# Side-chain changes in a minibinder against a DUF4240 protein

A tyrosine flanked by glutamates on a helix marks this site on the target, a DUF4240 domain-containing protein from Actinomycetes. Nearby strands add a patch of leucine and valine. The binder is a helical miniprotein of 73 residues. Nothing here is measured: structures and outcomes alike come from computational prediction.

Target sequence: MTDFWKVIGSSSVQDESEINSALERISGQLSAMTPDALTRFVERLRESLYRIDRRDLAEVPVTLANGLELPQTSDHFLYARCACILAGERAYGDVLSSGVGFDRFVAPFAQEAEGLLYLASEHYERKTASRMNVEGYFPIESRSNVQGWVD

Starting binder sequence: MTDLERYLARLRRFLRRDFGEEMEELANPNVSDREKYRRKQELKARGLTLDEYRGADALVEEIEAERAAEARR

The predicted pose of the binder on its target:
Amino acid sequence: MTDFWKVIGSSSVQDESEINSALERISGQLSAMTPDALTRFVERLRESLYRIDRRDLAEVPVTLANGLELPQTSDHFLYARCACILAGERAYGDVLSSGVGFDRFVAPFAQEAEGLLYLASEHYERKTASRMNVEGYFPIESRSNVQGWVD
Amino acid sequence: MTDLERYLARLRRFLRRDFGEEMEELANPNVSDREKYRRKQELKARGLTLDEYRGADALVEEIEAERAAEARR
């Protein structure tokens, strides 16, 4: 288990409460890390998000409580990918290799996982009084990974 | 009109009626993603359901597309 995945740990990722608990735990670990370690965490986070930026995963619909299905917006897909990472290295690996299991992260509660994007950079800014420079790190916006969106 | 289209129309009317300024600001390119996240958490605290919050993303995407189309003129 790499240092990145040791910090992420694992969570059942079944509702907002579990996501928020995972974010609090991860934030606590990040708060003790050096600025250099925080930049390495963000680099790994962005790479991990980029690797699952794929059309087949983005096309999974959001199923609402009333049974209606909505297409993912570009932002919701980013949040679903964050939720997938919070579930841990094993769940992430299954999605990366085969796509299996991604649909459960597309639920409306996945919007709570957006917070994962900001944890390390907030701690970095607090410790250094400067914004983290992510120029040259993997882009994370939907469709940034051209290879995952080929026809 | 499909059930999905009717659902989205009702949600859009609700959000424009009660949260119209908030939706326009979530579509504002001058507001950072971190600040938009904080504002979305505030909307949830005001009582949006998870489904309504999900519909807000779709509405914001529509507003962004409308603004981009108008800017190209």

Each variant makes one change to the running best, initially the starting binder, and is compared with it.

## K40->D

K40, on binder helix 2, forms a salt bridge with target E114 and a hydrogen bond to target Y79. What happens when it becomes aspartate?

The change is predicted to impair binding severely and is dropped. No reliable pose emerges, probably because a short acid cannot replace lysine's bonds and would repel E114.

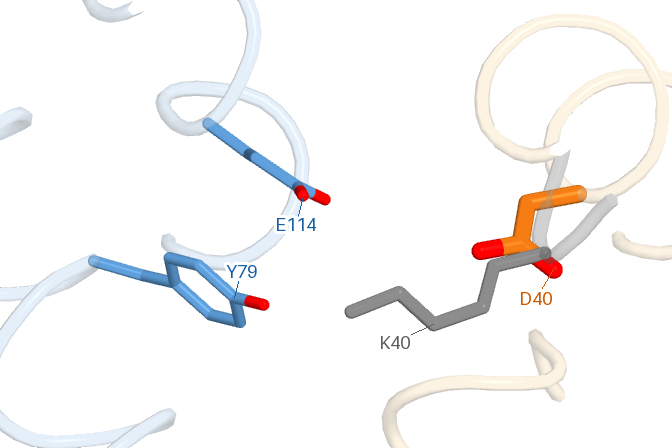
K40->D beside target Y79 and E114, with the old side chain gray, the new one orange and target residues blue. These views use one predicted model apiece and draw its polar contacts as dashes; a bond that most other predictions lack is treated as absent in the text.

## D51->Y

On binder helix 3, D51 rests against target L64 and hydrogen-bonds to the backbone of A65. How does tyrosine fare here?

It is predicted to be damaging, so D51 stays. The binder's placement becomes uncertain, perhaps because the ring is too bulky for this spot.

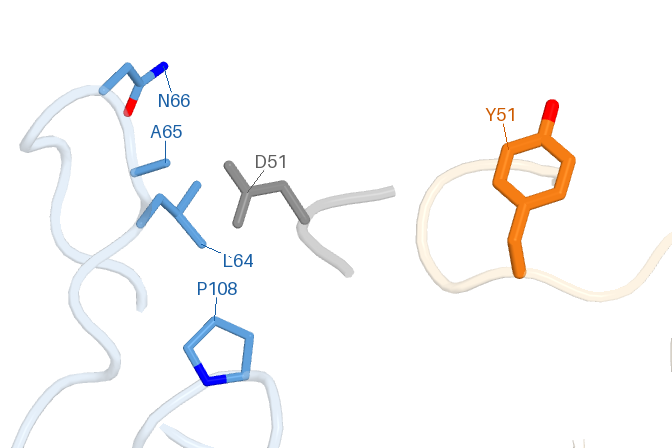
D51->Y, overlaid on the earlier pose, with target L64, A65, N66 and P108.

## D51->S

What if binder D51, with its contacts to target L64 and A65, becomes serine?

Predicted binding is essentially unchanged, and the running best stands. Serine only grazes those two residues, suggesting that aspartate's hydrogen bond is dispensable. Elsewhere, binder R54 meets target L70, and binder R34 nears the similarly charged target R131.

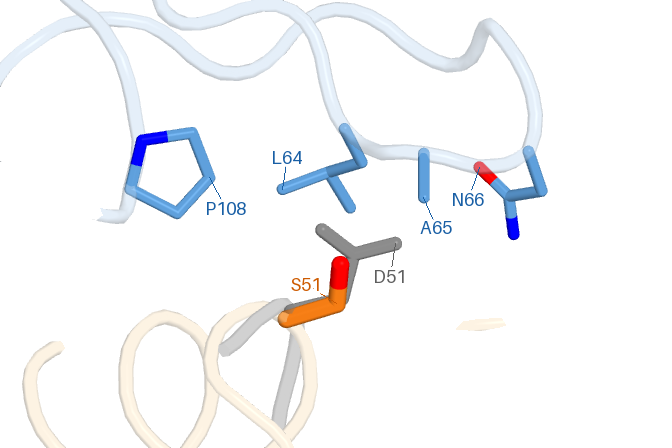
D51->S with target L64, A65, N66 and P108.

## Y7->I

Y7, on binder helix 1, lies against target L64 and L68. What does isoleucine do in its place?

It is predicted to impair binding, and Y7 is retained. The complex has no dependable pose. Although hydrophobic, isoleucine may lack the reach to cover both leucines.

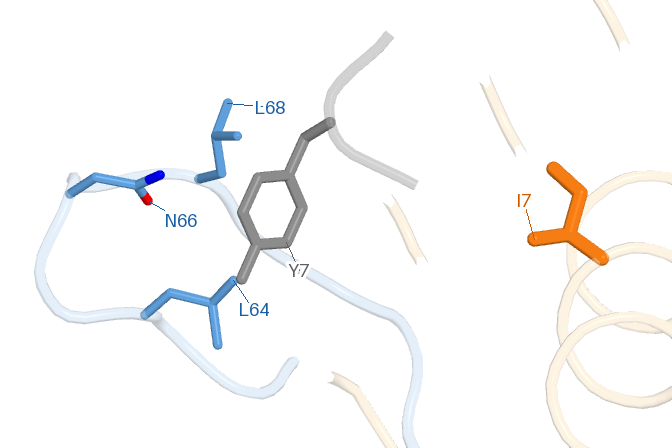
Y7->I, overlaid on the earlier pose, with target L64, N66 and L68.

## Y37->N

Y37, on binder helix 2, covers target E114, G115 and Y118. What follows from a change to asparagine?

The prediction is a large loss of binding, with no trustworthy pose, so Y37 remains. Glycine leaves room on a helix surface for a ring to lie flat, and asparagine is probably too small and polar to fill it.

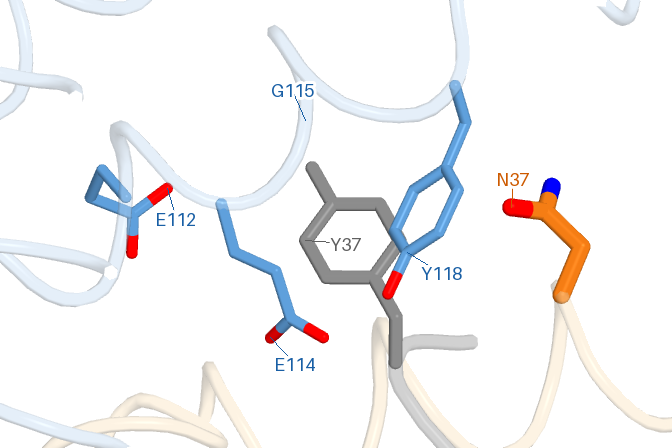
Y37->N, overlaid on the earlier pose, with target E112, E114, G115 and Y118.

## K40->E

How does glutamate compare with binder K40, the partner of target Y79 and E114?

It is predicted to be highly damaging and is not kept. The binder cannot be placed with confidence. Glutamate reaches further than aspartate, but presumably brings the same repulsion from E114.

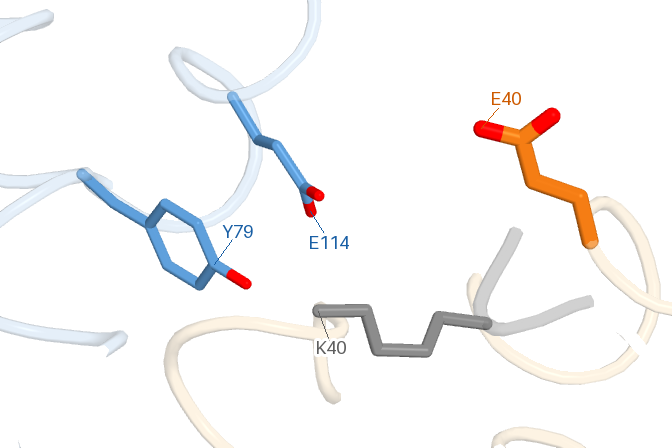
K40->E, overlaid on the earlier pose, with target Y79 and E114.

## D51->F

What if phenylalanine replaces binder D51 against target L64 and the A65 backbone?

This variant is predicted to impair binding and is set aside. Its pose is unresolved. Since tyrosine behaves similarly and serine is tolerated, ring bulk is a likelier cause than loss of charge.

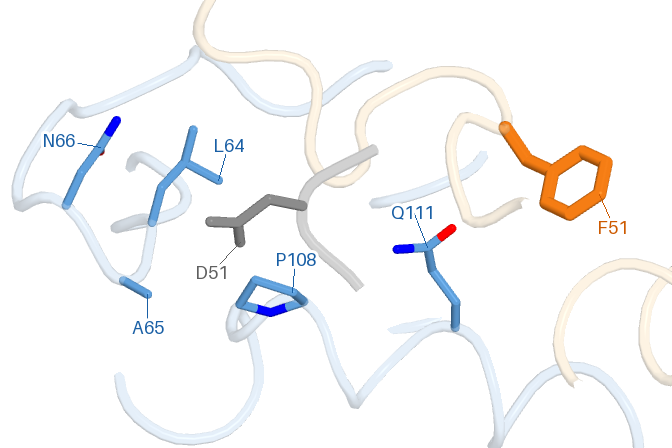
D51->F, overlaid on the earlier pose, with target L64, A65, N66, P108 and Q111.

## D51->T

Threonine is small, polar and branched. How does it serve where binder D51 meets target L64 and A65?

It is predicted to be tolerated, without displacing the running best. T51 makes no lasting target contact, while binder R34 again approaches target R131. As with serine, aspartate's contacts seem to be little missed.

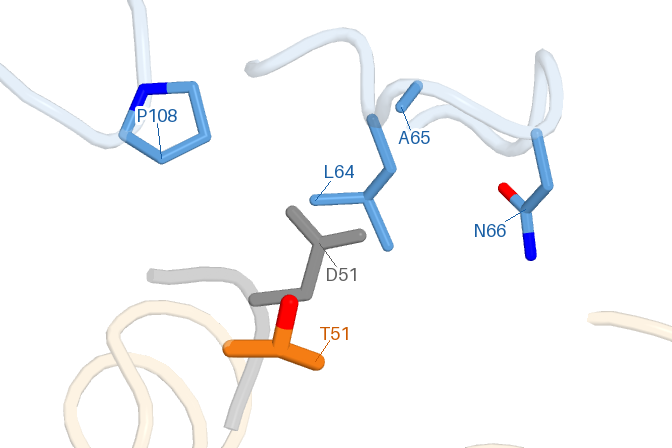
D51->T with target L64, A65, N66 and P108.

## K40->N

Binder K40 offers a charged amine to target Y79 and E114. What happens with neutral asparagine?

Binding is predicted to be greatly impaired, and K40 stays. Again there is no reliable pose. Repulsion cannot explain this result, so all three replacements point to a need for lysine's positive charge, its reach, or both.

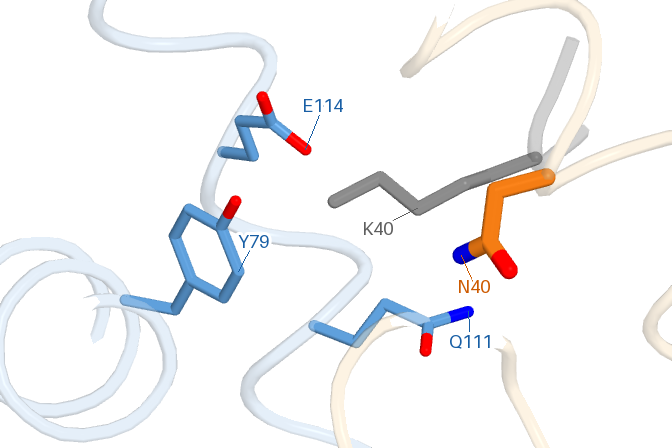
K40->N with target Y79, Q111 and E114.

## L4->A

L4, on binder helix 1, leans against target L70. What comes of trimming it to alanine?

The change is predicted to improve binding greatly, and this variant becomes the running best. A4 only brushes target L68, E69 and L70. Binder K44 now presses against target E112, while binder R34 nears target R131. The contacts do not readily explain so large a gain, though removing bulk may let the binder seat more comfortably.

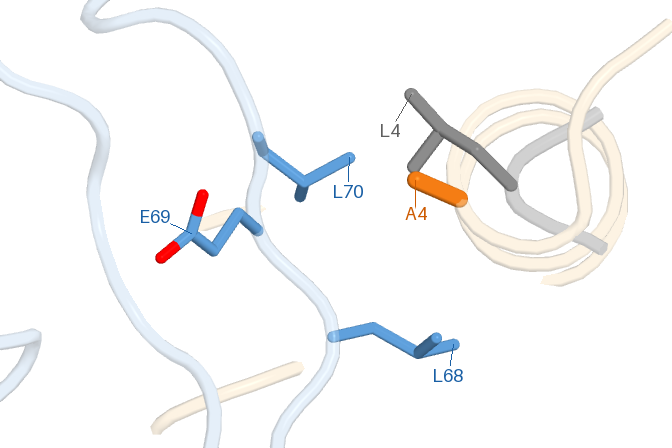
L4->A with target L68, E69 and L70.

## R54->A

In the running best, R54 on binder helix 3 touches target H76 and hydrogen-bonds to the backbone of P71. What does alanine do here?

It is predicted to be tolerated but is not carried forward. A54 skims target L64 and L70, and binder L50 gains contact with target P108. Binder D57 is no longer close to the acidic target D75, while binder E61 loses a hydrogen bond to target S74. These gains and losses may cancel.

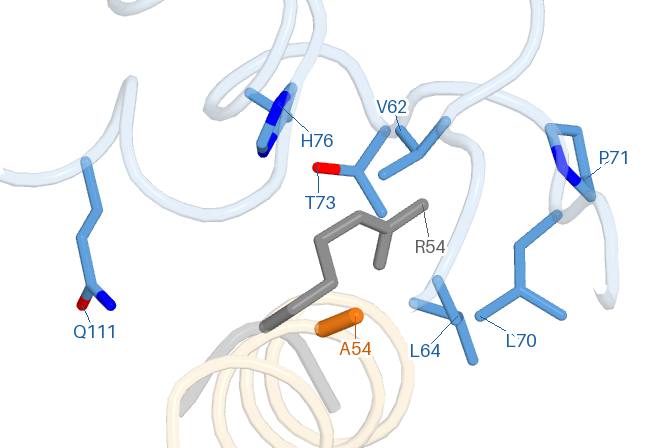
R54->A with target V62, L64, L70, P71, T73, H76 and Q111.

## Y7->N

Binder Y7 still spans target L64 and L68. What if it becomes asparagine?

The change is predicted to be very damaging, so tyrosine stays. N7 touches L68 but loses L64. Together with the isoleucine variant, this suggests that the leucine pair needs a broad hydrophobic face to cover it.

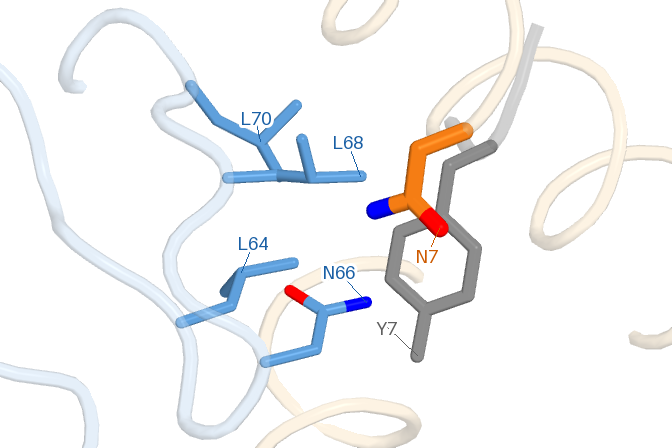
Y7->N with target L64, N66, L68 and L70.

## D3->I

D3, near the start of binder helix 1, sits against target L68. How does isoleucine compare?

A large impairment of binding is predicted, and D3 is kept. I3 still touches L68, while the distant binder E61 loses a hydrogen bond to target S74. That bond also disappears in the tolerated R54->A, so the contacts leave the result unexplained. One possibility is that aspartate's negative charge stabilizes the first turn of the helix.

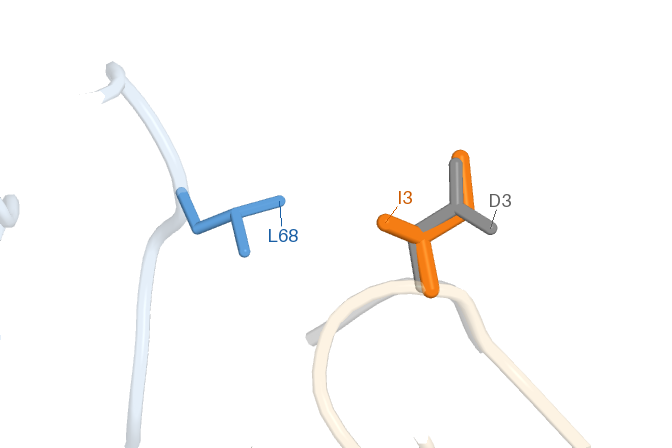
D3->I with target L68.

## E61->Y

E61, on binder helix 3, contacts target T73 and hydrogen-bonds to S74, including its backbone. What is the effect of tyrosine?

The prediction is neutral, leaving the running best in place. Y61 has no persistent target contact. Binder R54 picks up target L70, and binder L50 parts from target E16. The bonds to S74 seem to add little, perhaps because water can satisfy the same groups.

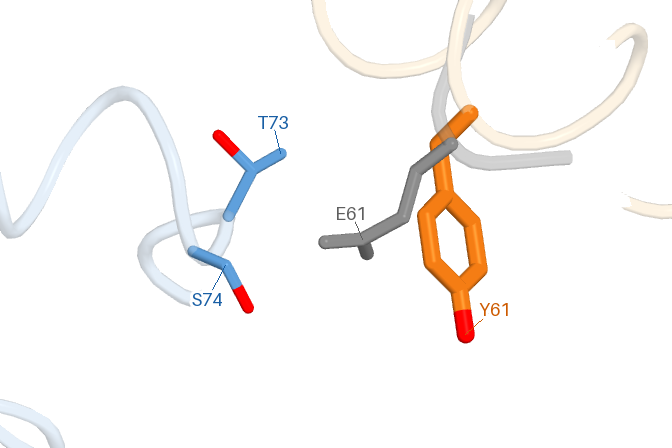
E61->Y with target T73 and S74.

## R54->V

What if binder R54, which reaches target H76 and the P71 backbone, becomes valine?

Valine is predicted to be advantageous and joins A4 in the running best. It nestles against target V62, L64 and P108. Binder D51 adds packing against target A65, and binder R34 forms a salt bridge with target E122. Two like-charge pairings also disappear: binder R34 with target R131, and binder D57 with target D75. Since alanine brings no gain, the benefit probably comes from filling a hydrophobic hollow, beyond simply removing arginine.

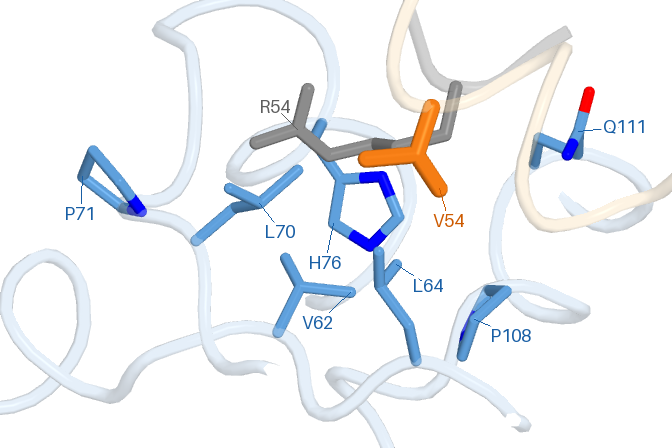
R54->V with target V62, L64, L70, P71, H76, P108 and Q111.

## Y53->L

Y53, on binder helix 3, rests on target Q111. What happens with leucine?

This change is predicted to improve binding and is carried forward with A4 and V54. L53 hardly reaches Q111, but binder L50 gains a backbone hydrogen bond to that residue and contact with target P108. Binder D33 also gains a backbone hydrogen bond, to target Y118. The smaller side chain may allow the binder's main chain a closer approach.

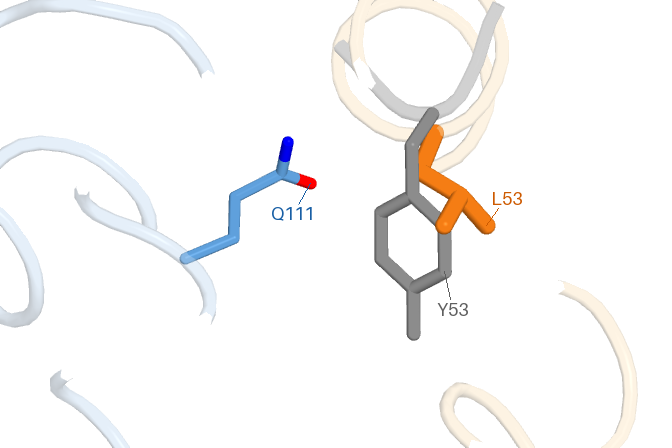
Y53->L with target Q111.

## D57->N

In the running best, D57 on binder helix 3 touches target T73 and is again near the negative target D75. How does asparagine fare?

It is predicted to be tolerated, with no clear gain, so D57 stays. N57 removes the like-charge pairing and hydrogen-bonds to target Q111, but gives up T73. The repulsion may be weak to begin with.

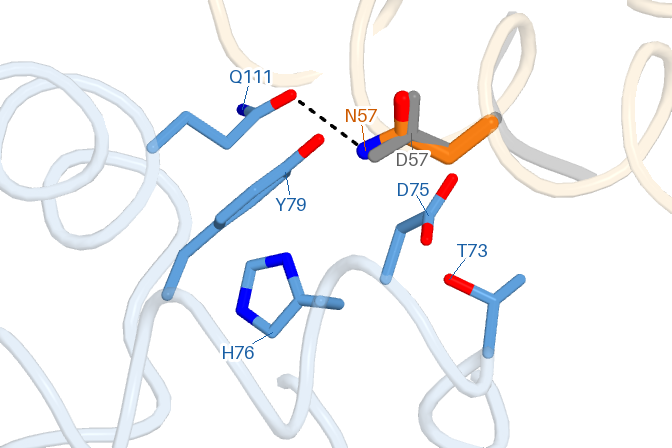
D57->N with target T73, D75, H76, Y79 and Q111.

## D57->S

What if serine replaces binder D57, against target T73 and close to D75?

Predicted binding holds about level, and the running best is unchanged. S57 keeps the contact with T73 and adds a hydrogen bond to it. Neither neutral replacement helps, suggesting that charge and hydrogen bonding matter little here.

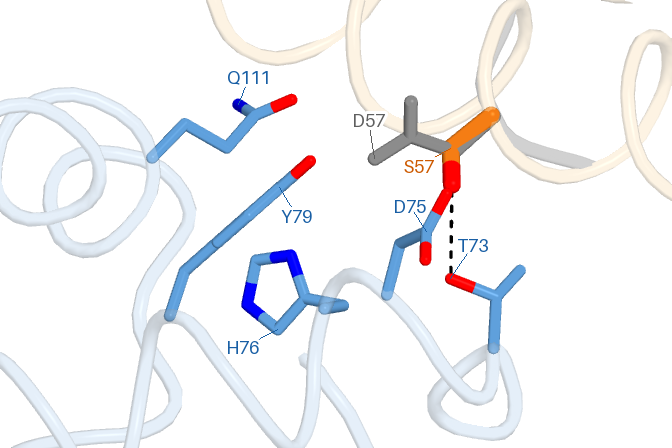
D57->S with target T73, D75, H76, Y79 and Q111.

## D51->Y alongside A4, L53 and V54

Binder D51 now lies against target L64 and A65 and hydrogen-bonds to the A65 backbone. What does tyrosine do in this setting?

It is again predicted to be damaging and is not adopted. Y51 keeps the hydrogen bond and touches target A65 and P108, but binder V54 loses target V62 and L64. The ring may prop the helix away from the hydrophobic patch, consistent with the earlier tolerance of small residues and the cost of aromatic ones.

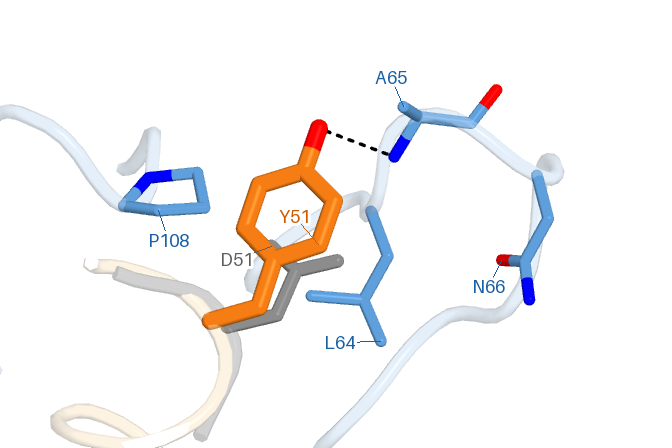
D51->Y with target L64, A65, N66 and P108.

## L4->A, Y53->L and R54->V together

The best design overall carries these three changes, which together are predicted to improve binding greatly over the start. Its interface is modelled with confidence.

Final binder sequence: MTDAERYLARLRRFLRRDFGEEMEELANPNVSDREKYRRKQELKARGLTLDELVGADALVEEIEAERAAEARR

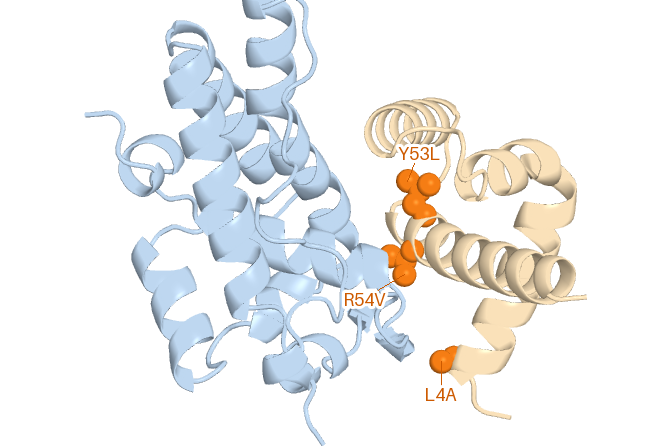
The whole final complex, with the target pale blue, the binder pale orange and side chains that differ from the start as orange spheres.

What does this target want from a binder?

The predictions favor three anchors on the binder: lysine at 40 to meet target E114 and Y79, tyrosine at 37 to lie over target G115 beside Y118, and tyrosine at 7 to span target L64 and L68. Acids or asparagine at 40, asparagine at 37, and isoleucine or asparagine at 7 are all expected to weaken binding. Aspartate is also strongly preferred to isoleucine at binder position 3, for unclear reasons.

Around those anchors, the predictions favor modest size: alanine at binder position 4, leucine at 53, and valine at 54 to fit among target V62, L64 and P108. Binder positions 57 and 61 tolerate the replacements tried, so a hydrogen bond gained or lost there is a poor guide. At binder position 51, the predictions favor keeping a small polar side chain and avoiding aromatic rings.